The target was a Bacillaceae protein annotated as a transposase IS204/IS1001/IS1096/IS1165 zinc-finger domain-containing protein.

Target sequence, possibly a single domain: MLTNMLNLPNFIILDMMESEDDYRFLVETILTPPSHCPKCGAIPNLYKHGKKVQLFVDLPMHAKRVGIYVKRRRYKCRECNGTFFEDLIDMDVSRSVTNRLIDWIKEASHGTKHL

Starting nanobody, numbered sequentially rather than by an antibody scheme: QVQLQESGGGLVQAGGSLRLSCAASGNILIILAMGWYRQAPGKERELVASITDDGRTNYADSVKGRFTISRDNAKNTVYLQMNSLKPEDTAVYYCAAGPQVGYYEGGLREEDWDYWGQGTQVTVSS

This is the structural model for those sequences.
Amino acid sequence: MLTNMLNLPNFIILDMMESEDDYRFLVETILTPPSHCPKCGAIPNLYKHGKKVQLFVDLPMHAKRVGIYVKRRRYKCRECNGTFFEDLIDMDVSRSVTNRLIDWIKEASHGTKHL
Amino acid sequence: QVQLQESGGGLVQAGGSLRLSCAASGNILIILAMGWYRQAPGKERELVASITDDGRTNYADSVKGRFTISRDNAKNTVYLQMNSLKPEDTAVYYCAAGPQVGYYEGGLREEDWDYWGQGTQVTVSS
Repeated sequence: MLTNMLNLPNFIILDMMESEDDYRFLVETILTPPSHCPKCGAIPNLYKHGKKVQLFVDLPMHAKRVGIYVKRRRYKCRECNGTFFEDLIDMDVSRSVTNRLIDWIKEASHGTKHL
Repeated sequence: QVQLQESGGGLVQAGGSLRLSCAASGNILIILAMGWYRQAPGKERELVASITDDGRTNYADSVKGRFTISRDNAKNTVYLQMNSLKPEDTAVYYCAAGPQVGYYEGGLREEDWDYWGQGTQVTVSS
């Protein structure tokens, strides 16, 4: 079965680039679209409504900085005309970082992992 | 960032053909769409054709059936095949690329494109 270099099983790696100081991954979530509109609760009136790339910062890998470009799918609900992006597991969308980077920062601020 | 380099413009007789190329370089992972705009003197820049990373195309009504956009993902290059050229097609043609697709049915708005080439002149004489 596919094992990705990021060890983020809810994502599939579509492409990557490596430079002297950086890894960059392009990924897409493997999760299915939501079954209901998160705004109005309607069932099966979601249509694809575009995509965008969002950069998420992750923990370093092999002494290089890691950035993850997520190709996020957007949907439109025909019932309420609202749009929304698909939810992401393992990511803090508002901070544009991985959850594991946040966890590492919190542990470091308590002085437990700095050696 | 992303750099775009257009080529293939020039002078052509009405009824003739040209093929434009636009090669992307730099941070190409973020490119979800590429396209062509054109601007004739004294007119607003208008979309000619666009193509998404999954191959969806969109065309201006004025070029449907005459122009074909295509993409070579291995070369990060988009092409515009222009057939049956008319004097009205005379313009500077700009390549555009961006990290978004699909705000509106059929295409992207001009503000959705983050990267632009310097343009290539196409002149169609009668």

Nothing here was measured: all structures and effects on binding were computational predictions.

Against the target, Ile28Gln with Leu29Glu, both in the nanobody's CDR1, made for a far worse predicted binder. Ile28 had only grazed the target's Met17, but Leu29 had nestled among its Asp15, Met16, Met17, Arg24 and Tyr69. The variant could not be placed reliably on the target. A charge beside methionines and an aspartate was a plausible cause, though the two changes were not separated. The starting design remained the baseline.

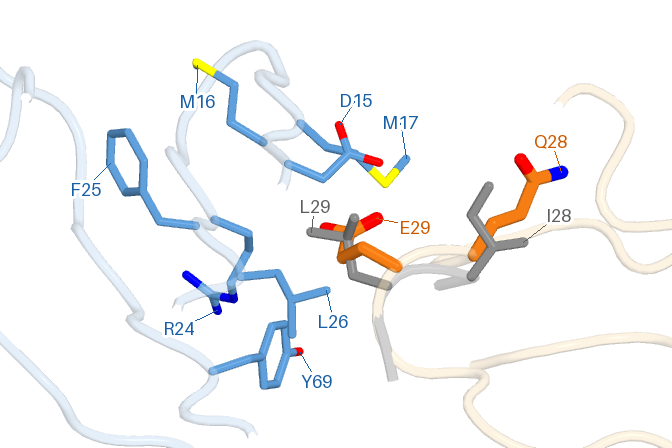
Leu29Glu and Ile28Gln overlaid on the earlier pose near target Met16, Met17 and Tyr69, with old side chains gray, new ones orange and target residues blue. The close-ups each come from a single predicted structure, whose polar contacts are dashed; only those that persist from model to model count as bonds in the text.

Gly26Asp with Leu29Pro appeared severely detrimental to predicted binding. Gly26 had scarcely reached the target's Met17, and again no dependable complex emerged. Proline lacks leucine's reach, and both substitutions restrict the backbone, so CDR1 may have lost its shape as well as its grip. Neither was kept.

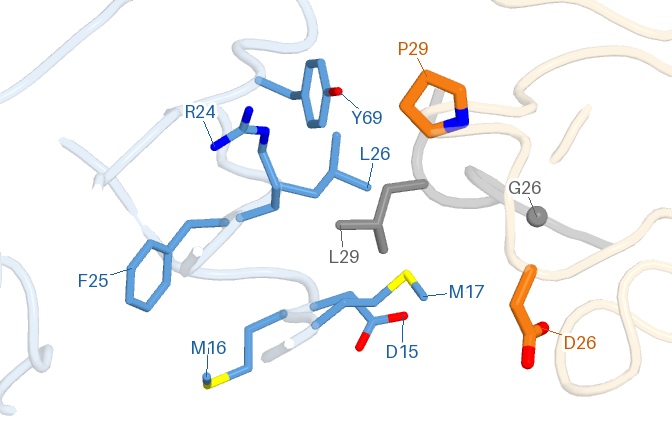
Leu29Pro and Gly26Asp overlaid on the earlier pose near target Met16, Met17 and Tyr69.

When Pro99Val and Gln100Phe were made in CDR3, predicted binding went down sharply. Pro99 had formed a backbone-to-backbone hydrogen bond with the target's Val53, and Gln100 had rested against its Lys52. The variant's position was too uncertain to show which change had upset this arrangement along the target's strand, and both were dropped.

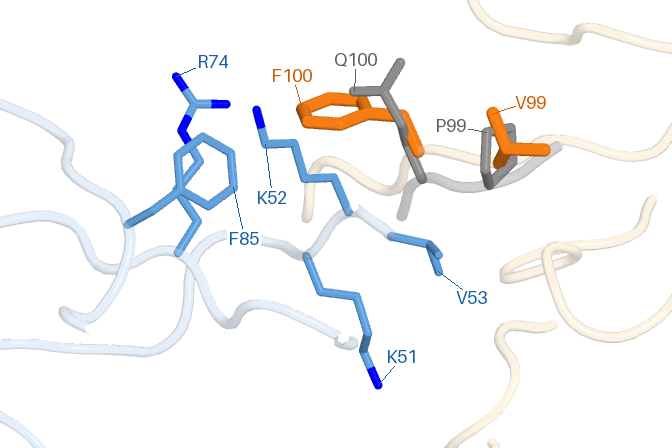
Gln100Phe and Pro99Val near target Lys52, Val53 and Arg74.

Predicted binding strength for the Gln100Ala and Val101Leu variant seemed far lower than for the baseline. Val101 had been hydrogen-bonded, backbone to backbone, to the target's Lys51. Leucine could in principle make the same bond, yet no credible binding arrangement was found. This discarded pair shared the loss of Gln100 with the previous one, which suggested, without proving, that the glutamine mattered.

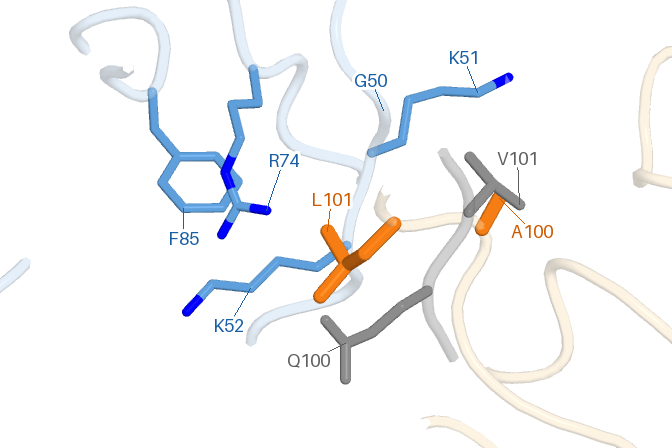
Val101Leu and Gln100Ala overlaid on the earlier pose near target Lys51 and Lys52.

With Gly102Tyr, the nanobody's modelled engagement with the target likely intensified. The glycine had only brushed the target's His49 and Gly50, whereas tyrosine lay against its Arg74, whose flat, charged end suits an aromatic partner. The binder's Val101 also gained a backbone hydrogen bond to that arginine, and its Glu105 a salt bridge to target Lys76. This candidate became the baseline.

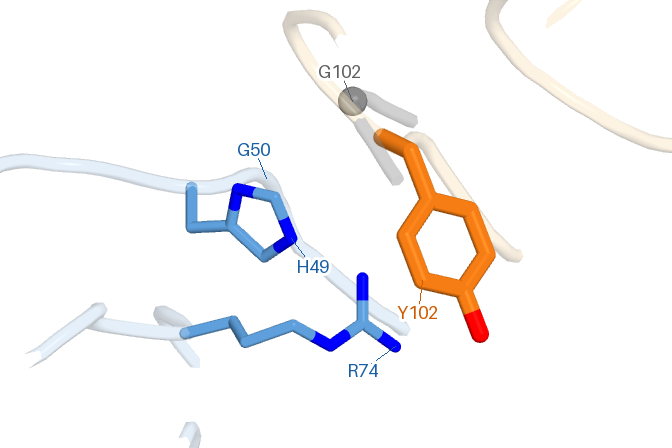
Gly102Tyr beside target His49, Gly50 and Arg74.

Val101Tyr with Tyr104Asp made for a better predicted binder. Tyr101 preserved the backbone bond to the target's Lys51 and the contact with Gly50, and now also leaned on that lysine, although the bond to Arg74 was not seen. Asp104 retained the target's Tyr47 but gave up His49 and Lys76, and the binder's Asp54 and Glu105 lost their salt bridges. Extra surface at 101, or negative charge near a basic region, may have outweighed these losses. Both changes entered the baseline.

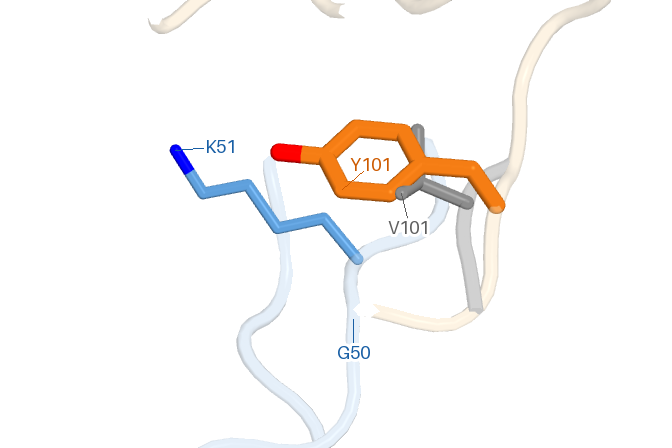
Val101Tyr beside target Gly50 and Lys51.

Tyr103Ser appeared inconsequential for predicted binding. The tyrosine had covered the target's Lys48, His49 and Gly50; serine still touched His49 and hydrogen-bonded to the Gly50 backbone. Nearby, the binder's Gln100 bonded to target Arg74 and its Tyr102 reached His49, perhaps compensating for the missing ring. The baseline kept Tyr103.

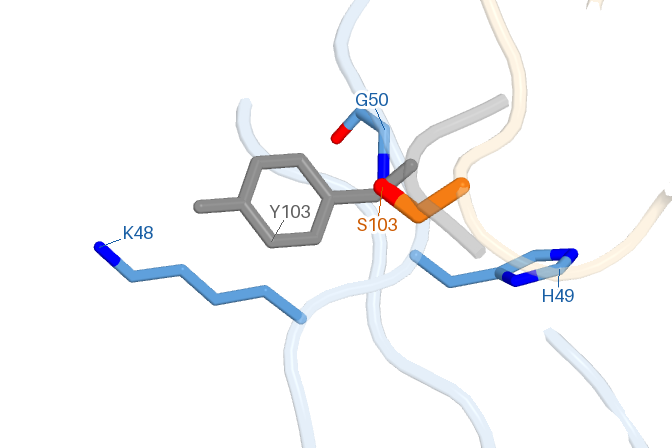
Tyr103Ser beside target Lys48, His49 and Gly50.

When Asp53Glu was made in CDR2, predicted binding dropped steeply. Asp53 had formed salt bridges with the target's Lys51 and Lys71. Glutamate carries the same charge on a slightly longer arm, yet the variant had no trustworthy placement. The contacts did not explain so large an effect, and the baseline stood.

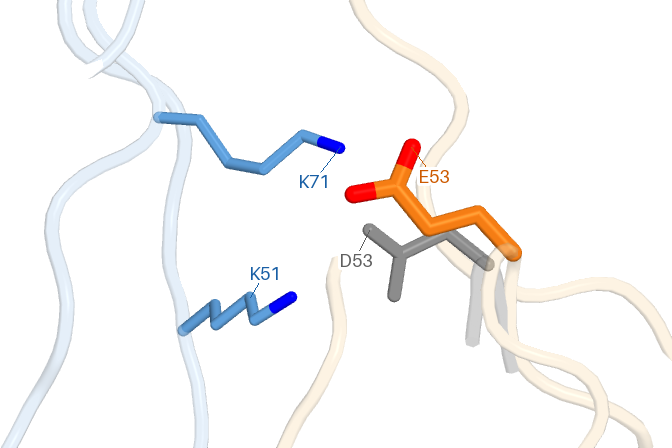
Asp53Glu overlaid on the earlier pose near target Lys51 and Lys71.

Predicted binding strength for the Leu29Met variant seemed level with the baseline. Methionine held on to the target's Asp15, Met16, Met17 and Tyr69 but not Arg24 or Leu26, and the binder's Asn27 stopped leaning on Tyr69. One sizeable hydrophobic side chain apparently substituted adequately for another, and the change was not adopted.

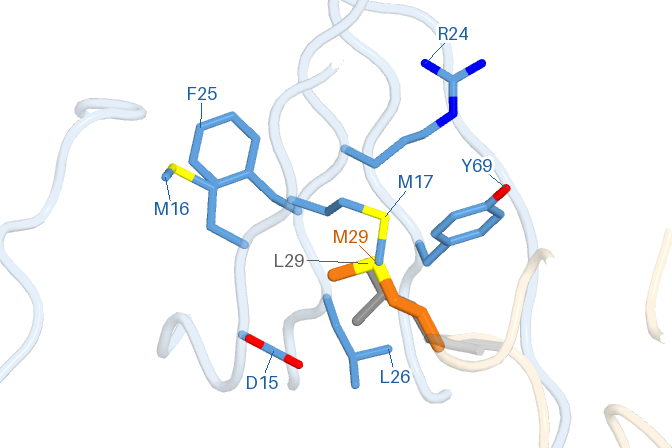
Leu29Met near target Met16, Met17, Leu26 and Tyr69.

With Leu29Ser, modelled engagement likely faded. Serine made a hydrogen bond to the target's Asp15 but surrendered leucine's nonpolar contacts, and the binder's Asn27 again eased off target Tyr69. A new salt bridge from binder Asp104 to target Arg74 did not make up the difference. This patch seemed to need hydrophobic bulk, and Leu29 stayed.

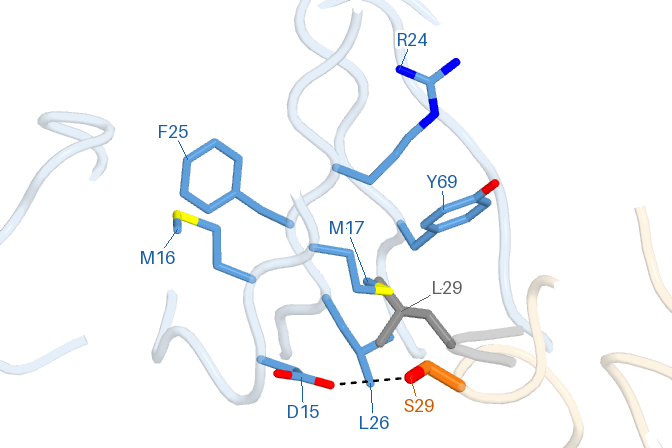
Leu29Ser near target Asp15, Met17 and Tyr69.

Leu29Met, Asp53Glu and Pro99Ile together made for a better predicted binder. Met29 now reached all of leucine's partners plus the target's Phe25. Glu53 kept the salt bridges to target Lys51 and Lys71 and also lay along Lys71. Ile99 retained the backbone bond to target Val53 and added hydrophobic contact with it. The binder's Gln100 and Tyr102 picked up target Arg74 and His49, respectively.

All three changes joined the baseline. Alone, Met29 had been neutral and Glu53 very unfavorable, so their effects apparently depended on context. Ile99, with a branched side chain suited to strands, may have enabled them, but it was never tried alone.

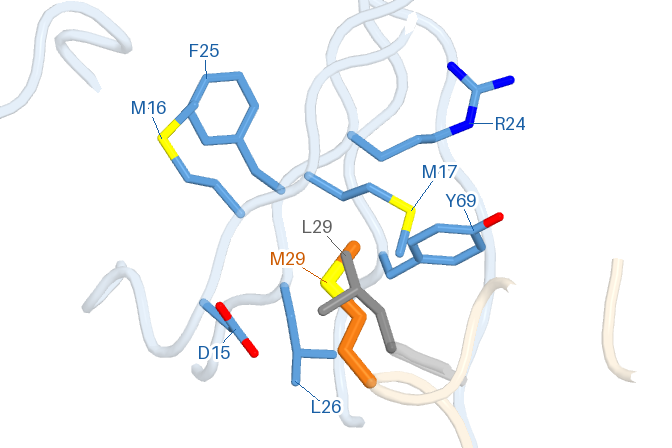
Leu29Met near target Met17, Phe25, Leu26 and Tyr69.

Asn27Ile with Tyr102Ser appeared strongly detrimental to predicted binding. Asn27 had hydrogen-bonded to the target's Tyr69, whereas isoleucine found no lasting partner. Ser102 only skimmed His49, Gly50 and Arg74 on the target. The binder's Ile30 traded target Tyr69 for Leu26, its Gln100 lost Arg74, and its Tyr103 lost Lys48. With both loops disturbed, neither change could be singled out, and neither was kept.

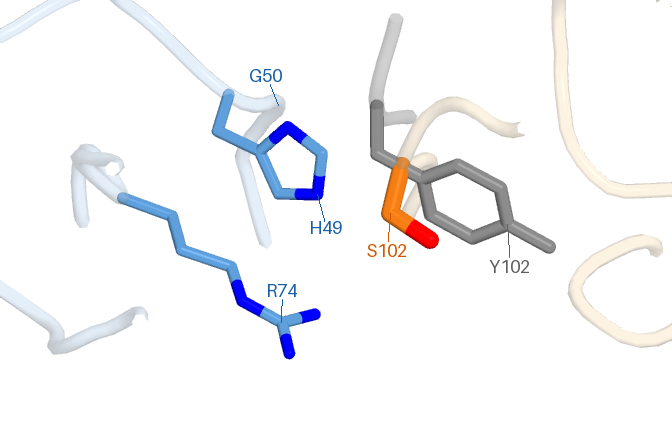
Tyr102Ser beside target His49, Gly50 and Arg74.

When Leu32His was made in CDR1, predicted binding fell a long way. Leu32 had sat among the target's Lys51, Lys52, Val53 and Lys71, and the variant could not be docked with any certainty. Lysines have greasy stems beneath their charged tips, so this site probably suited leucine better than a rigid polar ring. Leu32 remained.

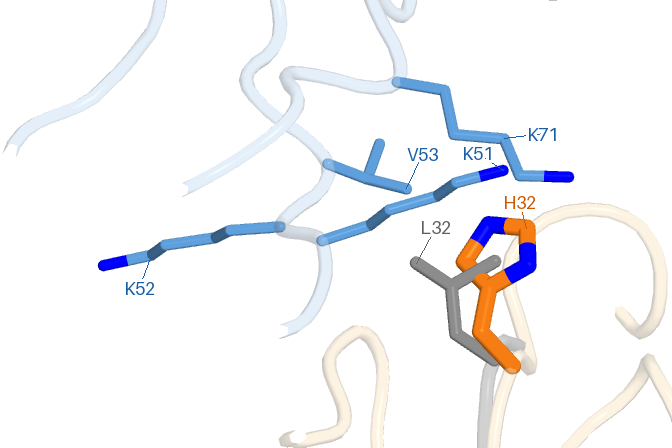
Leu32His among target Lys51, Lys52, Val53 and Lys71.

Predicted binding strength for the Glu53Arg and Tyr102Asp variant seemed much lower than for the baseline. Arg53 abandoned the target's Lys51 and Lys71, as like charges would be expected to, and only grazed its Asp15. Asp102 kept target His49 but lost Arg74 despite their opposite charges, and the binder's Met29 slipped off target Met16. Either change could have contributed, and both were discarded.

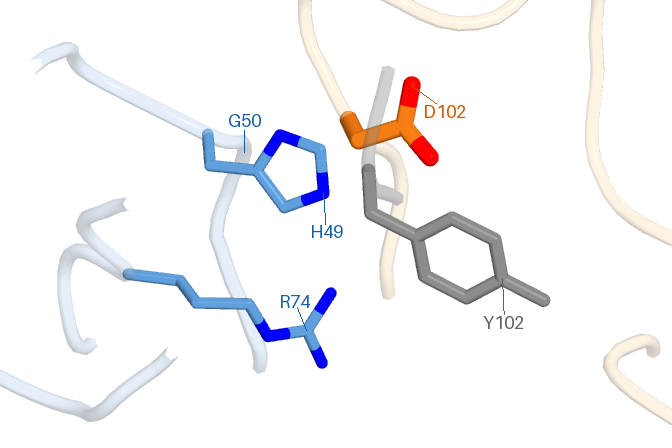
Tyr102Asp beside target His49, Gly50 and Arg74.

With the reversion Tyr101Val, modelled engagement likely weakened. Valine touched the same target residues, Gly50 and Lys51, and kept the backbone bonds to Lys51 and Arg74; the binder's Tyr103 even gained one to target His49. The contacts therefore did not explain the decline, though tyrosine's broader surface might have. Tyr101 stayed, now supported by a single-change comparison.

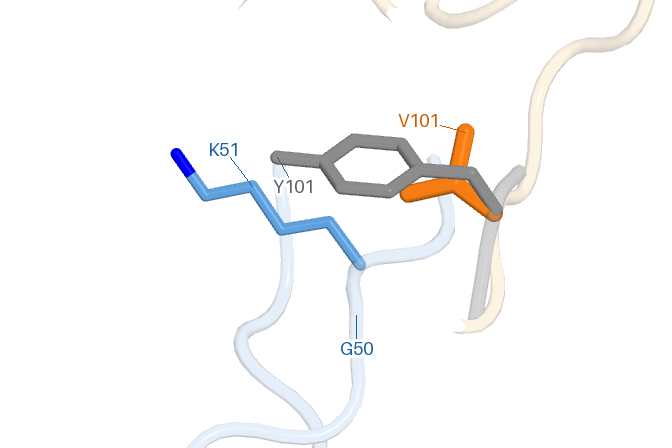
Tyr101Val beside target Gly50 and Lys51.

The reversion Met29Leu made for a worse predicted binder. Leucine retained the target's Asp15, Met16 and Met17 but lost Arg24, Phe25, Leu26 and Tyr69. The two side chains had been equivalent earlier, so methionine's flexibility probably paid off only alongside Glu53, Ile99 or both. The baseline kept Met29.

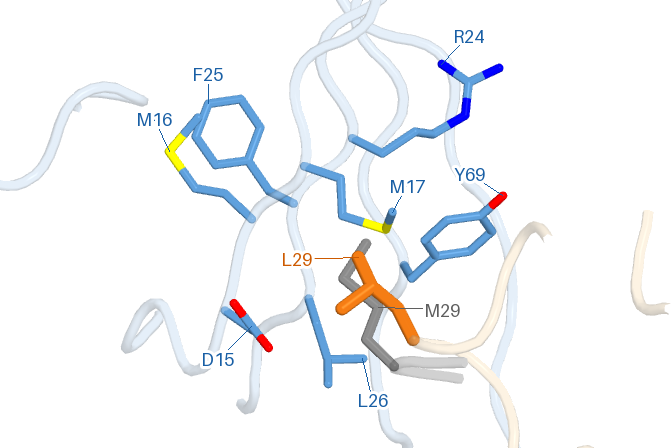
Met29Leu near target Met17, Phe25, Leu26 and Tyr69.

Ile28Gln, Leu32Phe and Tyr102Asn together appeared highly detrimental to predicted binding, and no reliable complex was obtained. Ile28 had been peripheral, but phenylalanine may have crowded Leu32's site beside target Val53, while asparagine removed the ring that had met target His49 and Arg74. Their separate effects were unknown, and none was adopted.

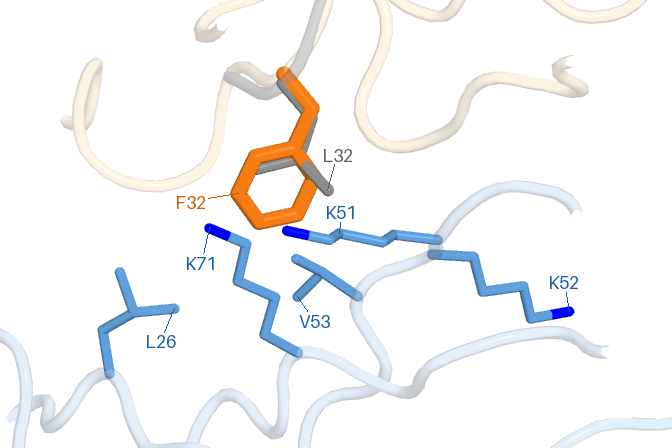
Leu32Phe near target Lys51, Val53 and Lys71.

The best design overall was thus the baseline carrying Leu29Met, Asp53Glu, Pro99Ile, Val101Tyr, Gly102Tyr and Tyr104Asp. It was predicted to bind far better than the starting nanobody, with a confidently modelled interface.

Final sequence: QVQLQESGGGLVQAGGSLRLSCAASGNIMIILAMGWYRQAPGKERELVASITEDGRTNYADSVKGRFTISRDNAKNTVYLQMNSLKPEDTAVYYCAAGIQYYYDEGGLREEDWDYWGQGTQVTVSS

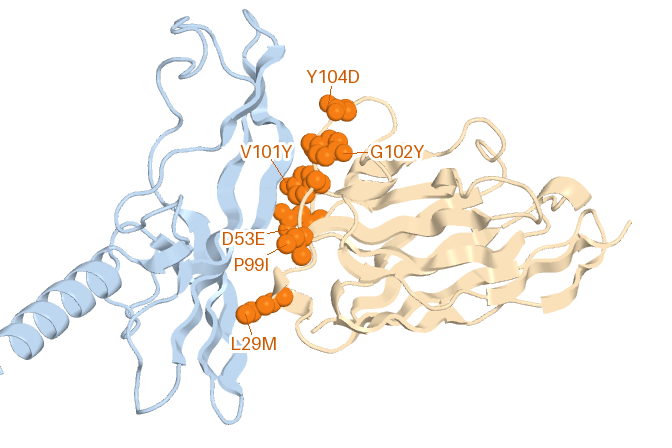
The whole final complex, with the target pale blue, the binder pale orange and side chains that differ from the start as orange spheres.

For this target, the predictions favored a CDR3 whose backbone paired with target Val53 and Lys51 through binder positions 99 and 101. The preferred side chains were isoleucine at 99, tyrosine at 101, and tyrosine at 102 against target His49 and Arg74, with Gln100 retained. Position 103 accepted tyrosine or serine, while Asp104, hydrogen-bonded to target His49 in the final model, was never assessed alone.

In CDR1, they favored methionine, or otherwise leucine, at 29 for the patch around target Met16, Met17 and Tyr69, and leucine at 32 among the lysine stems. Asn27 and Ile30 completed the contact with target Tyr69. In CDR2, position 53 called for an acid facing target Lys51 and Lys71, with glutamate succeeding only alongside Met29 and Ile99.

The predictions argued against a small polar residue at 29 and histidine at 32. On weaker evidence from combined changes, they also discouraged charge or proline at 29, phenylalanine at 32, positive charge at 53, and giving up Asn27, Gln100 or the aromatic ring at 102.